Fitting an antibody to a charged, partly hydrophobic surface

How does an antibody grip a surface where acids, bases and hydrophobic side chains lie close together? Burying a charge costs water that a polar partner must replace, while hydrophobic patches call for a close fit. This is the problem posed by a helix-turn-helix transcriptional regulator from Spirochaetales, possibly represented here by only one domain. However plausible they seem, all the structures and binding effects below are computed, not measured.

Target: MSYQKDFIANLKYYRSQKGYSQAKLAEACNCQPGTIGCIECGRQFPSFELLFKISDVLEINPADLFLRNASNSLFETRKIMQDEFVAYVENFVKEKF

Starting antibody Fv: VH: EVQLVESGGGLVQPGGSLRLSCAASEFSLSYYAMSWVRQAPGKGLEWVSVIRLLGTTYYADSVKGRFTISRDNSKNTLYLQMNSLRAEDTGVYYCARTYRGYLEYWGQGTLVTVSS VL: DIQMTQSPSSLSASVGDRVTITCQASQDISNNVNWYQQKPGKAPKLLIFDASILETGVPSRFSASGSGTDFTFTISSLQPEDIATYYCHQSREPPRTFGQGTRLEIK

Predicted complex (target, then binder):
């Protein structure tokens, strides 16, 4: 479950950086009050819809929630992944579809 | 490299309207919050507006009700519709890619002059 | 709204000097403070985010610190290319206000 662990760690990090409790983030995303808590304890996965709502509220790229948790290099990894990954996916989609 | 290019500035009379554009390249607007910031001649920076990924918007009180931020993801372009313009709206308008509220990358700006 | 009070409004210093600029928020904003440099005739550029983290490519002579309401930005050894106006900025909540700016000149 390496992706789920990374997701949980990143969600906690970005939520805390915004100063939001689990309940406040749930309210901002219009989901049930306990939903963020269930996700952060590993009992649930978010739907894609909730994933995008979380990213919207936190003003992050959805891909940031899947970054490998590397201590002091997290923001550098984010920049590389966002700039390269999004461009790659867009180009791939344009070329194939 | 990320690029943001503003356009649509110009001279307009008080009470007039302008629409500013900000063309983005090397990234998709659909995955980022985007902001407008302005700067009156010889003055400091003033935050104007933000649009979030899913379309929620916020405005400074000084422009609320007169300005509308929007975007067209298919054209990868951000807009600022400015109505009921006043002399105090004169300045350089910057668009910026926003991440967790801070302004990562800025365009070079477009000048708006509101004068009779 | 959160007000950001920046001081001094202007500053004159010699090459090699240590330069310090301060910013005070009207309420607790944790580390949601960012610093921008605007050189004459140019767009602003992000130097520091999250109160203390240098943006990629920013020289190590730039640093910042603070949390809560009191924040400090420092240039450890002023260089000629550092002539600019510097702005603090809160990113906690809209409207995401800027300080008034500090115009830095070389003596």
């Amino acid at each position: 479950m390496s992706y789920q662990k990374d997701f949980i760690a990143n969600l906690k990090y970005y939520r805390s950086q915004k100063g939001y409790s689990q309940a406040k983030l749930a309210e901002a995303c219009n989901c049930q009050p306990g939903t963020i808590g269930c996700i952060e304890c590993g009992r649930q996965f978010p739907s894609f819809e909730l994933l995008f709502k979380i990213s919207d509220v936190l003003e992050i790229n959805p891909a940031d929630l899947f970054l490998r948790n590397a201590s002091n290099s997290l923001f550098e990894t984010r920049k590389i992944m966002q700039d390269e990954f999004v461009a790659y996916v867009e180009n791939f989609v344009k070329e194939k579809f | 490299e990320v690029q943001l290019v503003e356009s649509g500035g110009g001279l307009v009379q008080p009470g007039g309207s302008l629409r500013l554009s900000c063309a983005a390249s090397e990234f998709s607007l659909s995955y980022y919050a985007m902001s407008w910031v302005r700067q009156a001649p010889g003055k400091g920076l003033e935050w104007v507006s933000v649009i979030r990924l899913l379309g929620t918007t916020y405005y400074a009180d000084s422009v609320k009700g007169r300005f509308t931020i929007s975007r067209d993801n298919s054209k990868n372009t951000l807009y600022l519709q400015m109505n009921s313009l006043r002399a105090e709206d004169t300045g350089v308008y910057y668009c910026a890619r926003t991440y967790r509220g801070y302004l990562e990358y800025w365009g070079q700006g477009t000048l708006v002059t509101v004068s009779s | 709204d959160i007000q950001m009070t920046q001081s001094p409004s202007s500053l004159s210093a010699s090459v090699g000097d240590r330069v310090t600029i301060t910013c005070q928020a009207s309420q607790d904003i944790s580390n949601n403070v960012n610093w921008y440099q605007q050189k004459p005739g140019k767009a602003p550029k992000l130097l520091i985010f999250d109160a203390s983290i240098l943006e990629t490519g920013v020289p190590s002579r730039f640093s910042a610190s603070g949390s809560g309401t009191d924040f400090t930005f420092t240039i450890s050894s002023l260089q000629p290319e550092d002539i600019a106006t510097y702005y603090c900025h809160q990113s906690r909540e809209p409207p995401r206000t800027f300080g008034q700016g500090t115009r830095l000149e070389i003596k």

Numbering runs sequentially along each chain. Antibody residues carry VH or VL, and all others belong to the target. Each variant is built on and compared with the reference, the best design so far.

What does VH R100Q/E104D do? The modelled interface holds steady. In CDR-H3, VH Gln100 loses arginine's hydrogen bond to Gln17 but keeps the packing on Tyr14 and Ile60 and the backbone bond to Glu59. The shorter VH Asp104 gives up salt bridges to Arg78 and Lys79, so those appear dispensable.

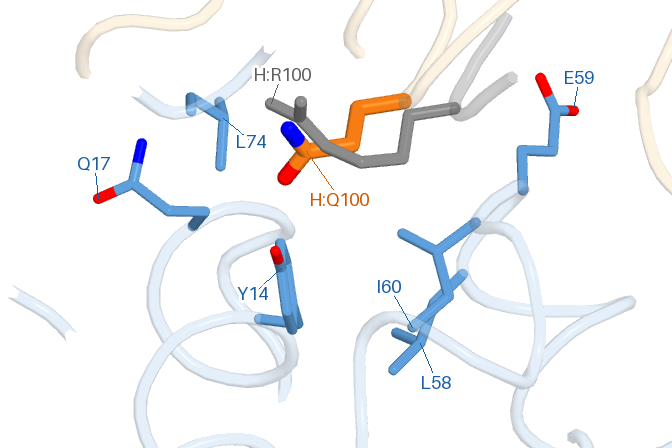
VH R100Q near Tyr14, Gln17, Glu59 and Ile60, with the old side chain gray, the new one orange and target residues blue. Here and below, any dashes link polar atoms that lie close in one sampled model; some don't hold up in repeat predictions, and the text doesn't count them.

How does VH Y102N with VL R96Y fare? The modelled interface deteriorates. VL Arg96, in CDR-L3, trades its salt bridge to Glu59 for a tyrosine's hydrogen bond and packing, perhaps poorer compensation for an acid. VH residue 102 also loses its ring, though that only grazed Arg78.

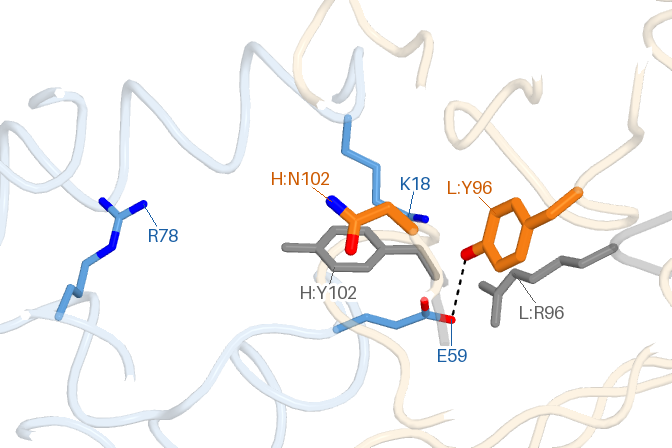
VL R96Y and VH Y102N with Lys18, Glu59 and Arg78.

And VH Y31E/Y99W? The modelled interface deteriorates sharply, and no binding arrangement can be trusted. VH Tyr31, in CDR-H1, lay against Pro62 and Val86, unpromising neighbours for a carboxylate. VH Tyr99, in CDR-H3, hydrogen-bonded to Asp64 in a space that tryptophan may overfill. Either mutation could be responsible.

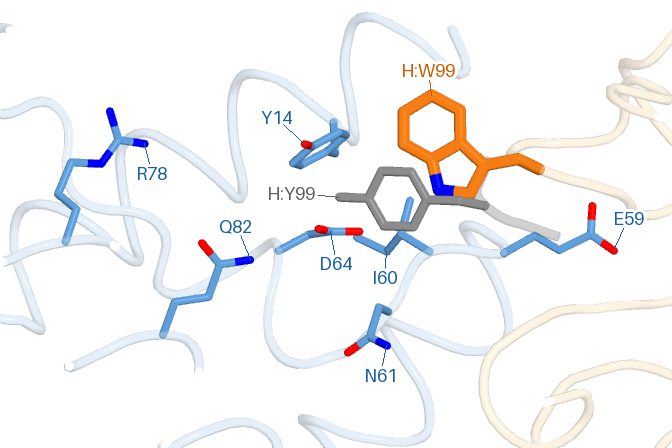
VH Y99W among Tyr14, Ile60, Asp64 and Arg78.

What follows from VH L54Y with VL F49W? A large deterioration of the modelled interface. In CDR-H2, VH Tyr54 keeps its backbone bond to Asp56 but packs on Phe52 in place of Lys53, and its neighbour VH Leu53 leaves Ser55. In the framework, VL Trp49 loses phenylalanine's contact with Phe75. The added bulk may disturb the fit.

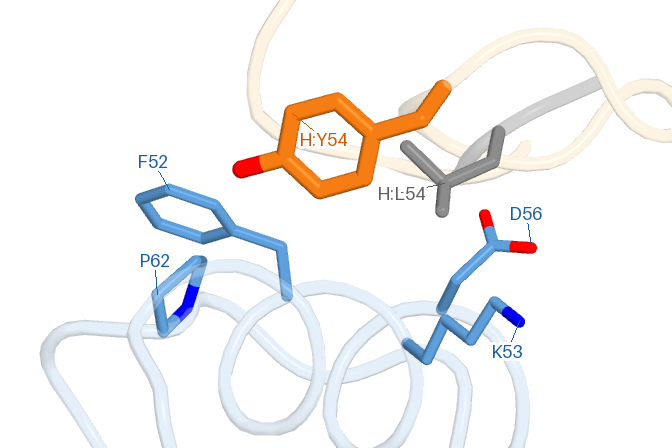
VH L54Y beside Phe52, Lys53 and Asp56.

What about VH S28T/R52E with VL E55A? The modelled interface deteriorates so far that the antibody's placement becomes uncertain. VH Arg52 formed a salt bridge with Asp56 and lay against Glu59, so an acid there probably meets repulsion. VL Glu55's bridge to Lys79 is removed too, while VH Ser28 had no steady contact.

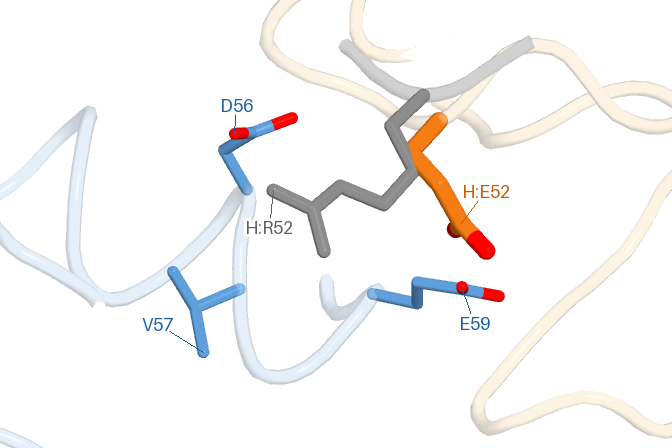
VH R52E near Asp56, Val57 and Glu59, with the variant laid onto the earlier design's pose.

Where does VH Y32T/T98F lead? To a deterioration of the modelled interface. VH Thr32 lacks the tyrosine's reach to Gln82. VH Phe98 packs on Glu59, which threonine only brushed, but VH Ala33 loses that contact. The ring may be crowding the acid without offering it a polar partner.

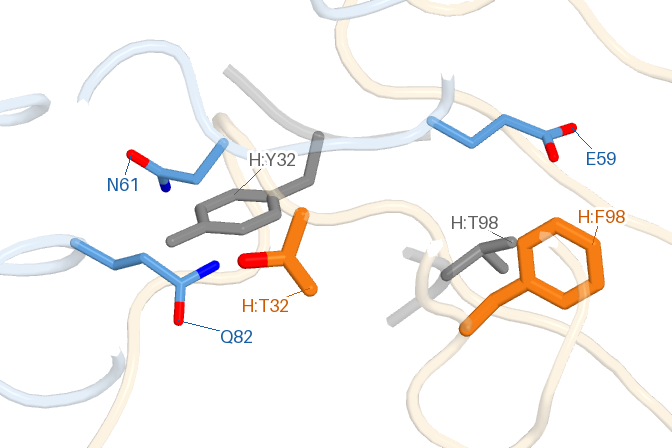
VH Y32T and T98F with Glu59, Asn61 and Gln82.

How does VH T98V with VL F49M compare? The modelled interface is essentially unchanged. Valine, similar in shape to threonine, still just brushes Glu59. VL Met49 loses the Phe75 contact, suggesting that this loss alone does not explain the earlier tryptophan variant.

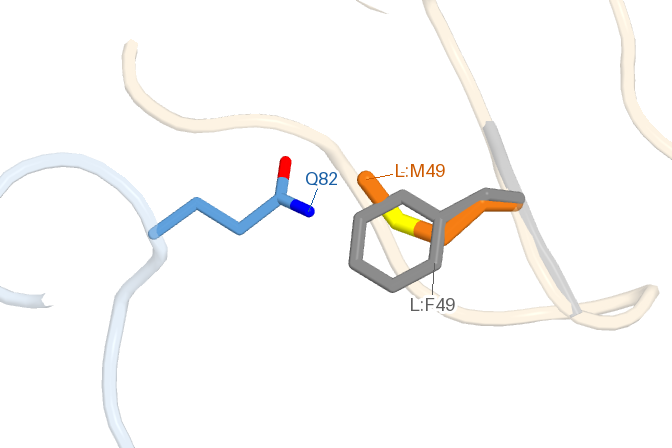
VL F49M near Gln82, with the old binder laid onto the new pose.

What comes of VH Y31F/Y99H/R100N? The modelled interface improves, and this variant becomes the reference. VH Phe31 packs on Val86 and Glu90. VH His99 keeps the hydrogen bond to Asp64 and adds bonds to Tyr14 and Arg78, while VH Asn100 bonds to the backbone of Leu58. VH Arg52 switches its salt bridge from Asp56 to Glu59. Compact polar side chains seem to suit CDR-H3, though no mutation earns the credit alone.

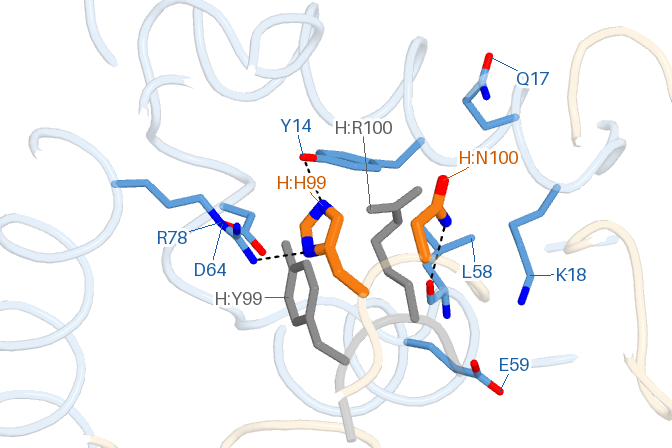
VH Y99H and R100N with Tyr14, Leu58, Glu59, Asp64 and Arg78.

What is the effect of VL S30L/E55Q? The modelled interface improves, and both mutations join the reference. In CDR-L1, VL Leu30 packs on Lys18, where serine made no steady contact, plausibly using the lysine's hydrocarbon stem. VH Asn100 gains a hydrogen bond to Gln17. VL residue 55 has no steady contact before or after, so its role is unclear.

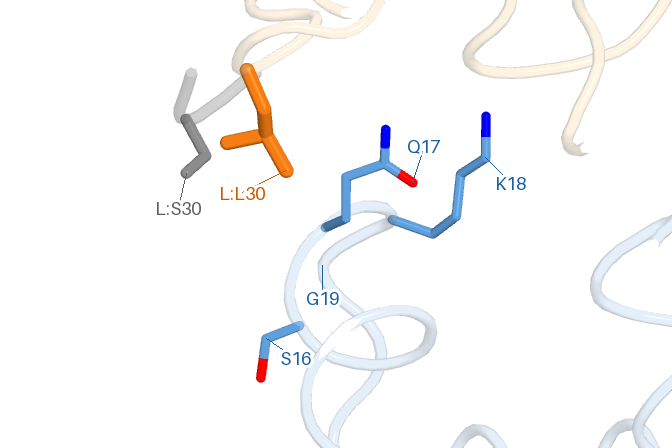
VL S30L beside Ser16, Gln17, Lys18 and Gly19.

Suppose we make VL L30N/N31S? The modelled interface deteriorates. VL Asn30 merely grazes Ser16, abandoning Lys18, and VL residue 31 remains marginal at Gln17. VH Asn100 loses its bonds to Gln17 and Lys18, while VH Arg52 and VL Arg96 end up near the lysine's like charge. The small polar pair seems to support this region less well.

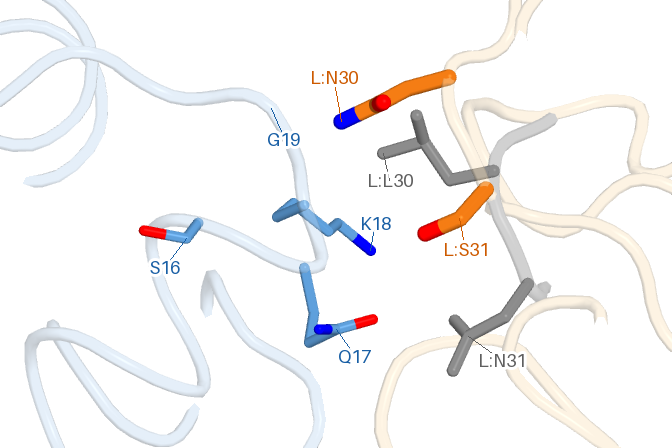
VL L30N and N31S with Ser16, Gln17 and Lys18.

What happens with VH Y102F and VL R92M? The modelled interface improves, making this the reference. In CDR-L3, VL Arg92 hydrogen-bonded to the backbone of Lys18; methionine packs on that residue instead, as VL Leu30 lets go of it. Removing a positive charge beside a lysine may help. VH residue 102 has no steady contact either way, so any contribution is unexplained.

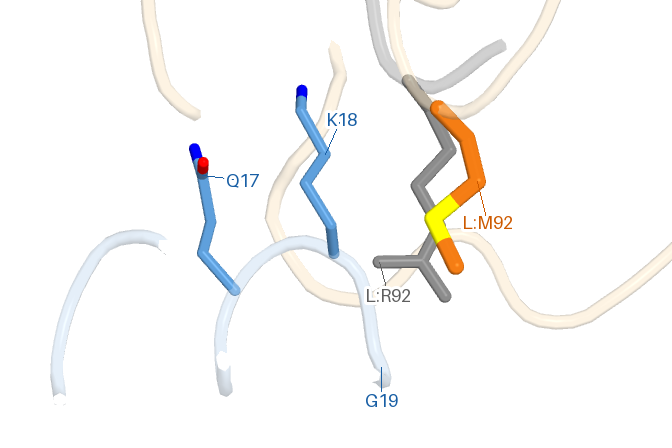
VL R92M beside Gln17, Lys18 and Gly19.

And VL D50W/T56N, both in CDR-L2? The modelled interface stays about level. VL Asp50's hydrogen bonds to Tyr13 and Gln17 give way to tryptophan packing on Tyr13 and Tyr14, apparently an even trade. VL residue 56 remains peripheral, and the reference stands.

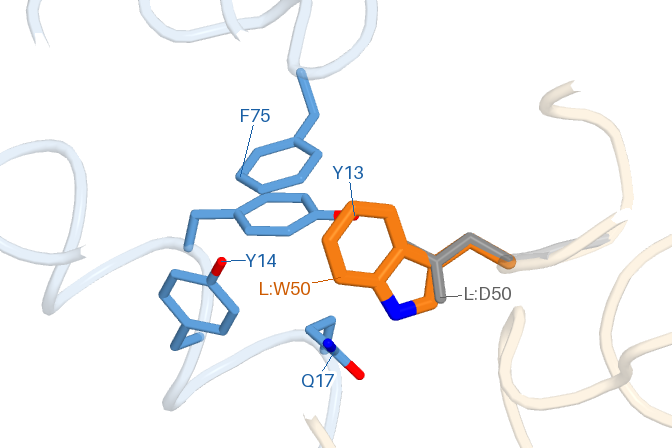
VL D50W with Tyr13, Tyr14 and Gln17, the old binder laid onto the new pose.

How does the complex respond to VH Y32W/R52P/H99F? Its modelled interface deteriorates greatly. VH Trp32 adds packing on Val86 but loses a hydrogen bond to Asn61. VH Pro52 cannot form the salt bridge to Glu59, and VH Phe99 cannot hydrogen-bond to Asp64. Packing by VH Leu53 and Leu54 also loosens. Hydrophobic contact seems a poor replacement for these polar partners.

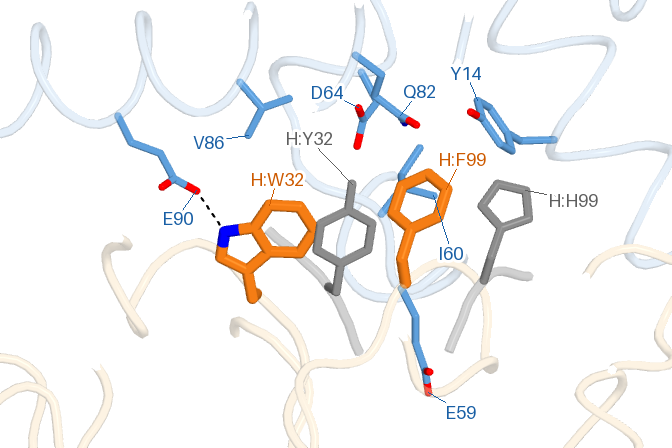
VH H99F and Y32W with Tyr14, Ile60, Asp64 and Val86.

What does VH L53F with VL R96E bring? The modelled interface deteriorates. VH Phe53 keeps leucine's contacts and adds Phe52, although VH His99 packs less against Asp64. The likelier cause is VL Glu96, which puts a like charge beside Glu59 where there was a salt bridge.

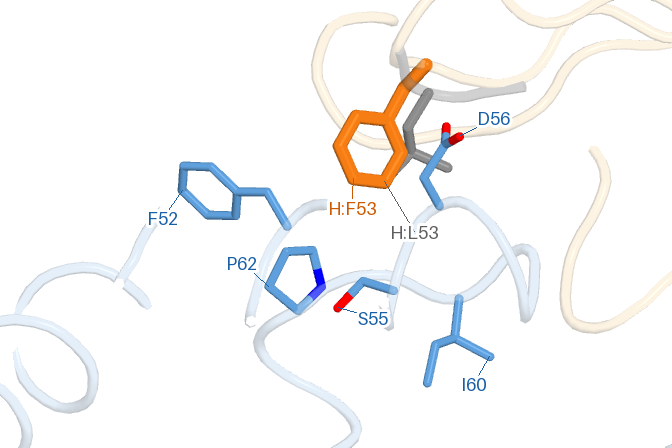
VH L53F with Phe52, Ser55, Asp56 and Pro62.

What about VH F31N with VL S91T/R96K? Deterioration of the modelled interface is severe. VL Thr91 keeps the backbone bond to Lys18, and VL Lys96 keeps the bridge to Glu59. Suspicion falls on VH residue 31: in the reference its ring lies against Phe52, Pro62, Val86, Val89 and Glu90, whereas asparagine only skims Asn61.

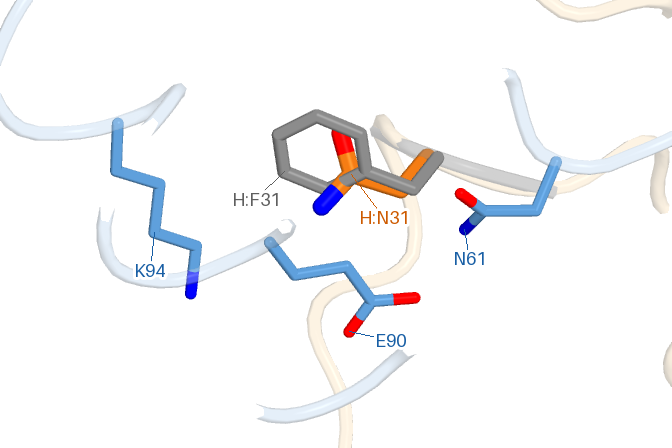
VH F31N near Asn61, Glu90 and Lys94, with the old binder laid onto the new pose.

Where does VH T98S/N100S leave us? With much the same modelled interface, and the same reference. VH Ser98 still brushes Glu59. VH Ser100 preserves asparagine's contacts with Tyr14, Gln17, Lys18 and Glu59, and adds a hydrogen bond to Lys18. Backbone bonding probably explains some of this position's tolerance.

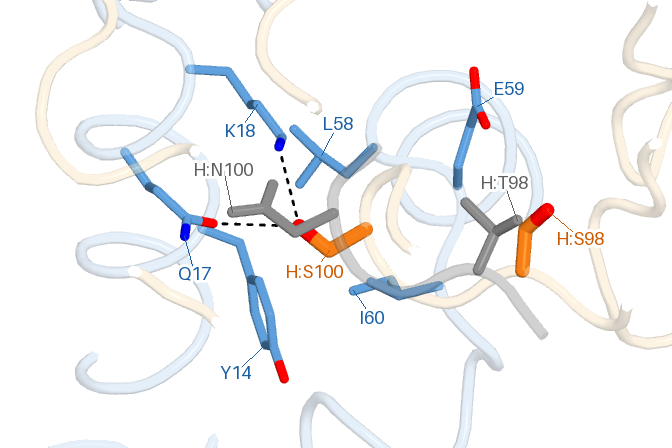
VH N100S and T98S with Tyr14, Gln17, Lys18 and Glu59.

What results from VH F31S with VL D50F/S91Y? The modelled interface deteriorates markedly. VH Ser31 vacates the hydrophobic patch, as asparagine did. VL Phe50 packs on Gln17 but loses aspartate's hydrogen bonds, and VL Tyr91 loses the backbone bond to Lys18. VH Asn100 also releases its bonds to Gln17 and Lys18, so the damage is probably shared.

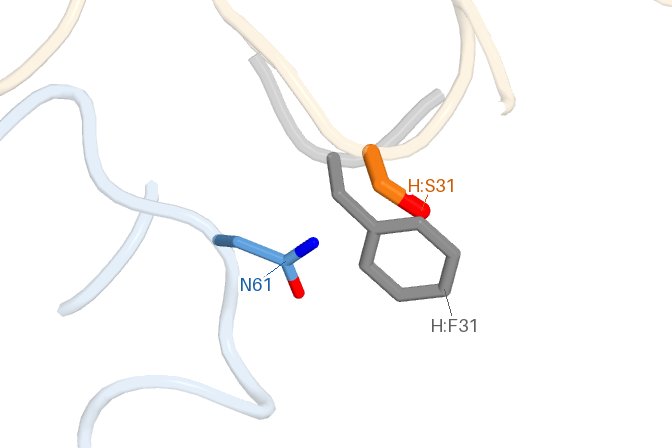
VH F31S near Asn61, with the old binder laid onto the new pose.

The best design overall therefore carries VH Y31F/Y99H/R100N/Y102F and VL S30L/E55Q/R92M. Its interface is confidently modelled and predicted to be far better than the starting one.

Final antibody Fv: VH: EVQLVESGGGLVQPGGSLRLSCAASEFSLSFYAMSWVRQAPGKGLEWVSVIRLLGTTYYADSVKGRFTISRDNSKNTLYLQMNSLRAEDTGVYYCARTHNGFLEYWGQGTLVTVSS VL: DIQMTQSPSSLSASVGDRVTITCQASQDILNNVNWYQQKPGKAPKLLIFDASILQTGVPSRFSASGSGTDFTFTISSLQPEDIATYYCHQSMEPPRTFGQGTRLEIK

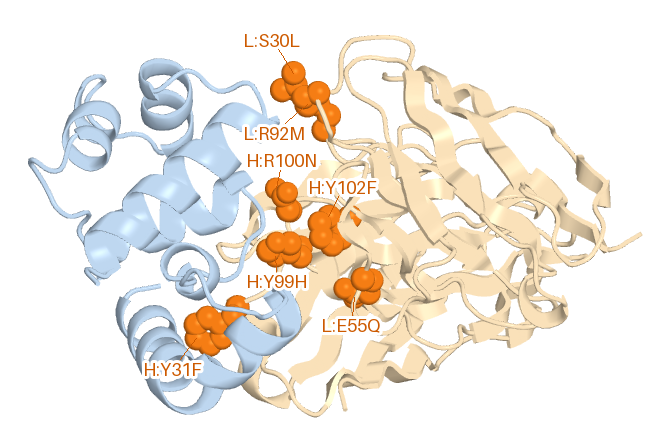
The final complex, with the target pale blue, the binder pale orange and side chains that differ from the start as orange spheres.

So what does this target want? Bearing in mind that mutations always came in groups, the predictions favor an aromatic ring at VH 31 against Pro62, Val86 and Val89, and arginines at VH 52 and VL 96 flanking Glu59. They favor leucines at VH 53 and 54, whose backbones bond to Asp56, and hydrogen-bonding side chains at VH 32 for Asn61 and VH 99 for Asp64. A compact polar residue suits VH 100, and a small one VH 98. Around Gln17 and Lys18, they favor polar residues at VL 31 and 32, serine at VL 91, and uncharged, hydrophobic side chains at VL 30 and 92. They argue against acids facing Asp56 or Glu59, small or charged residues at VH 31, and bulky rings in place of the partner for Asp64.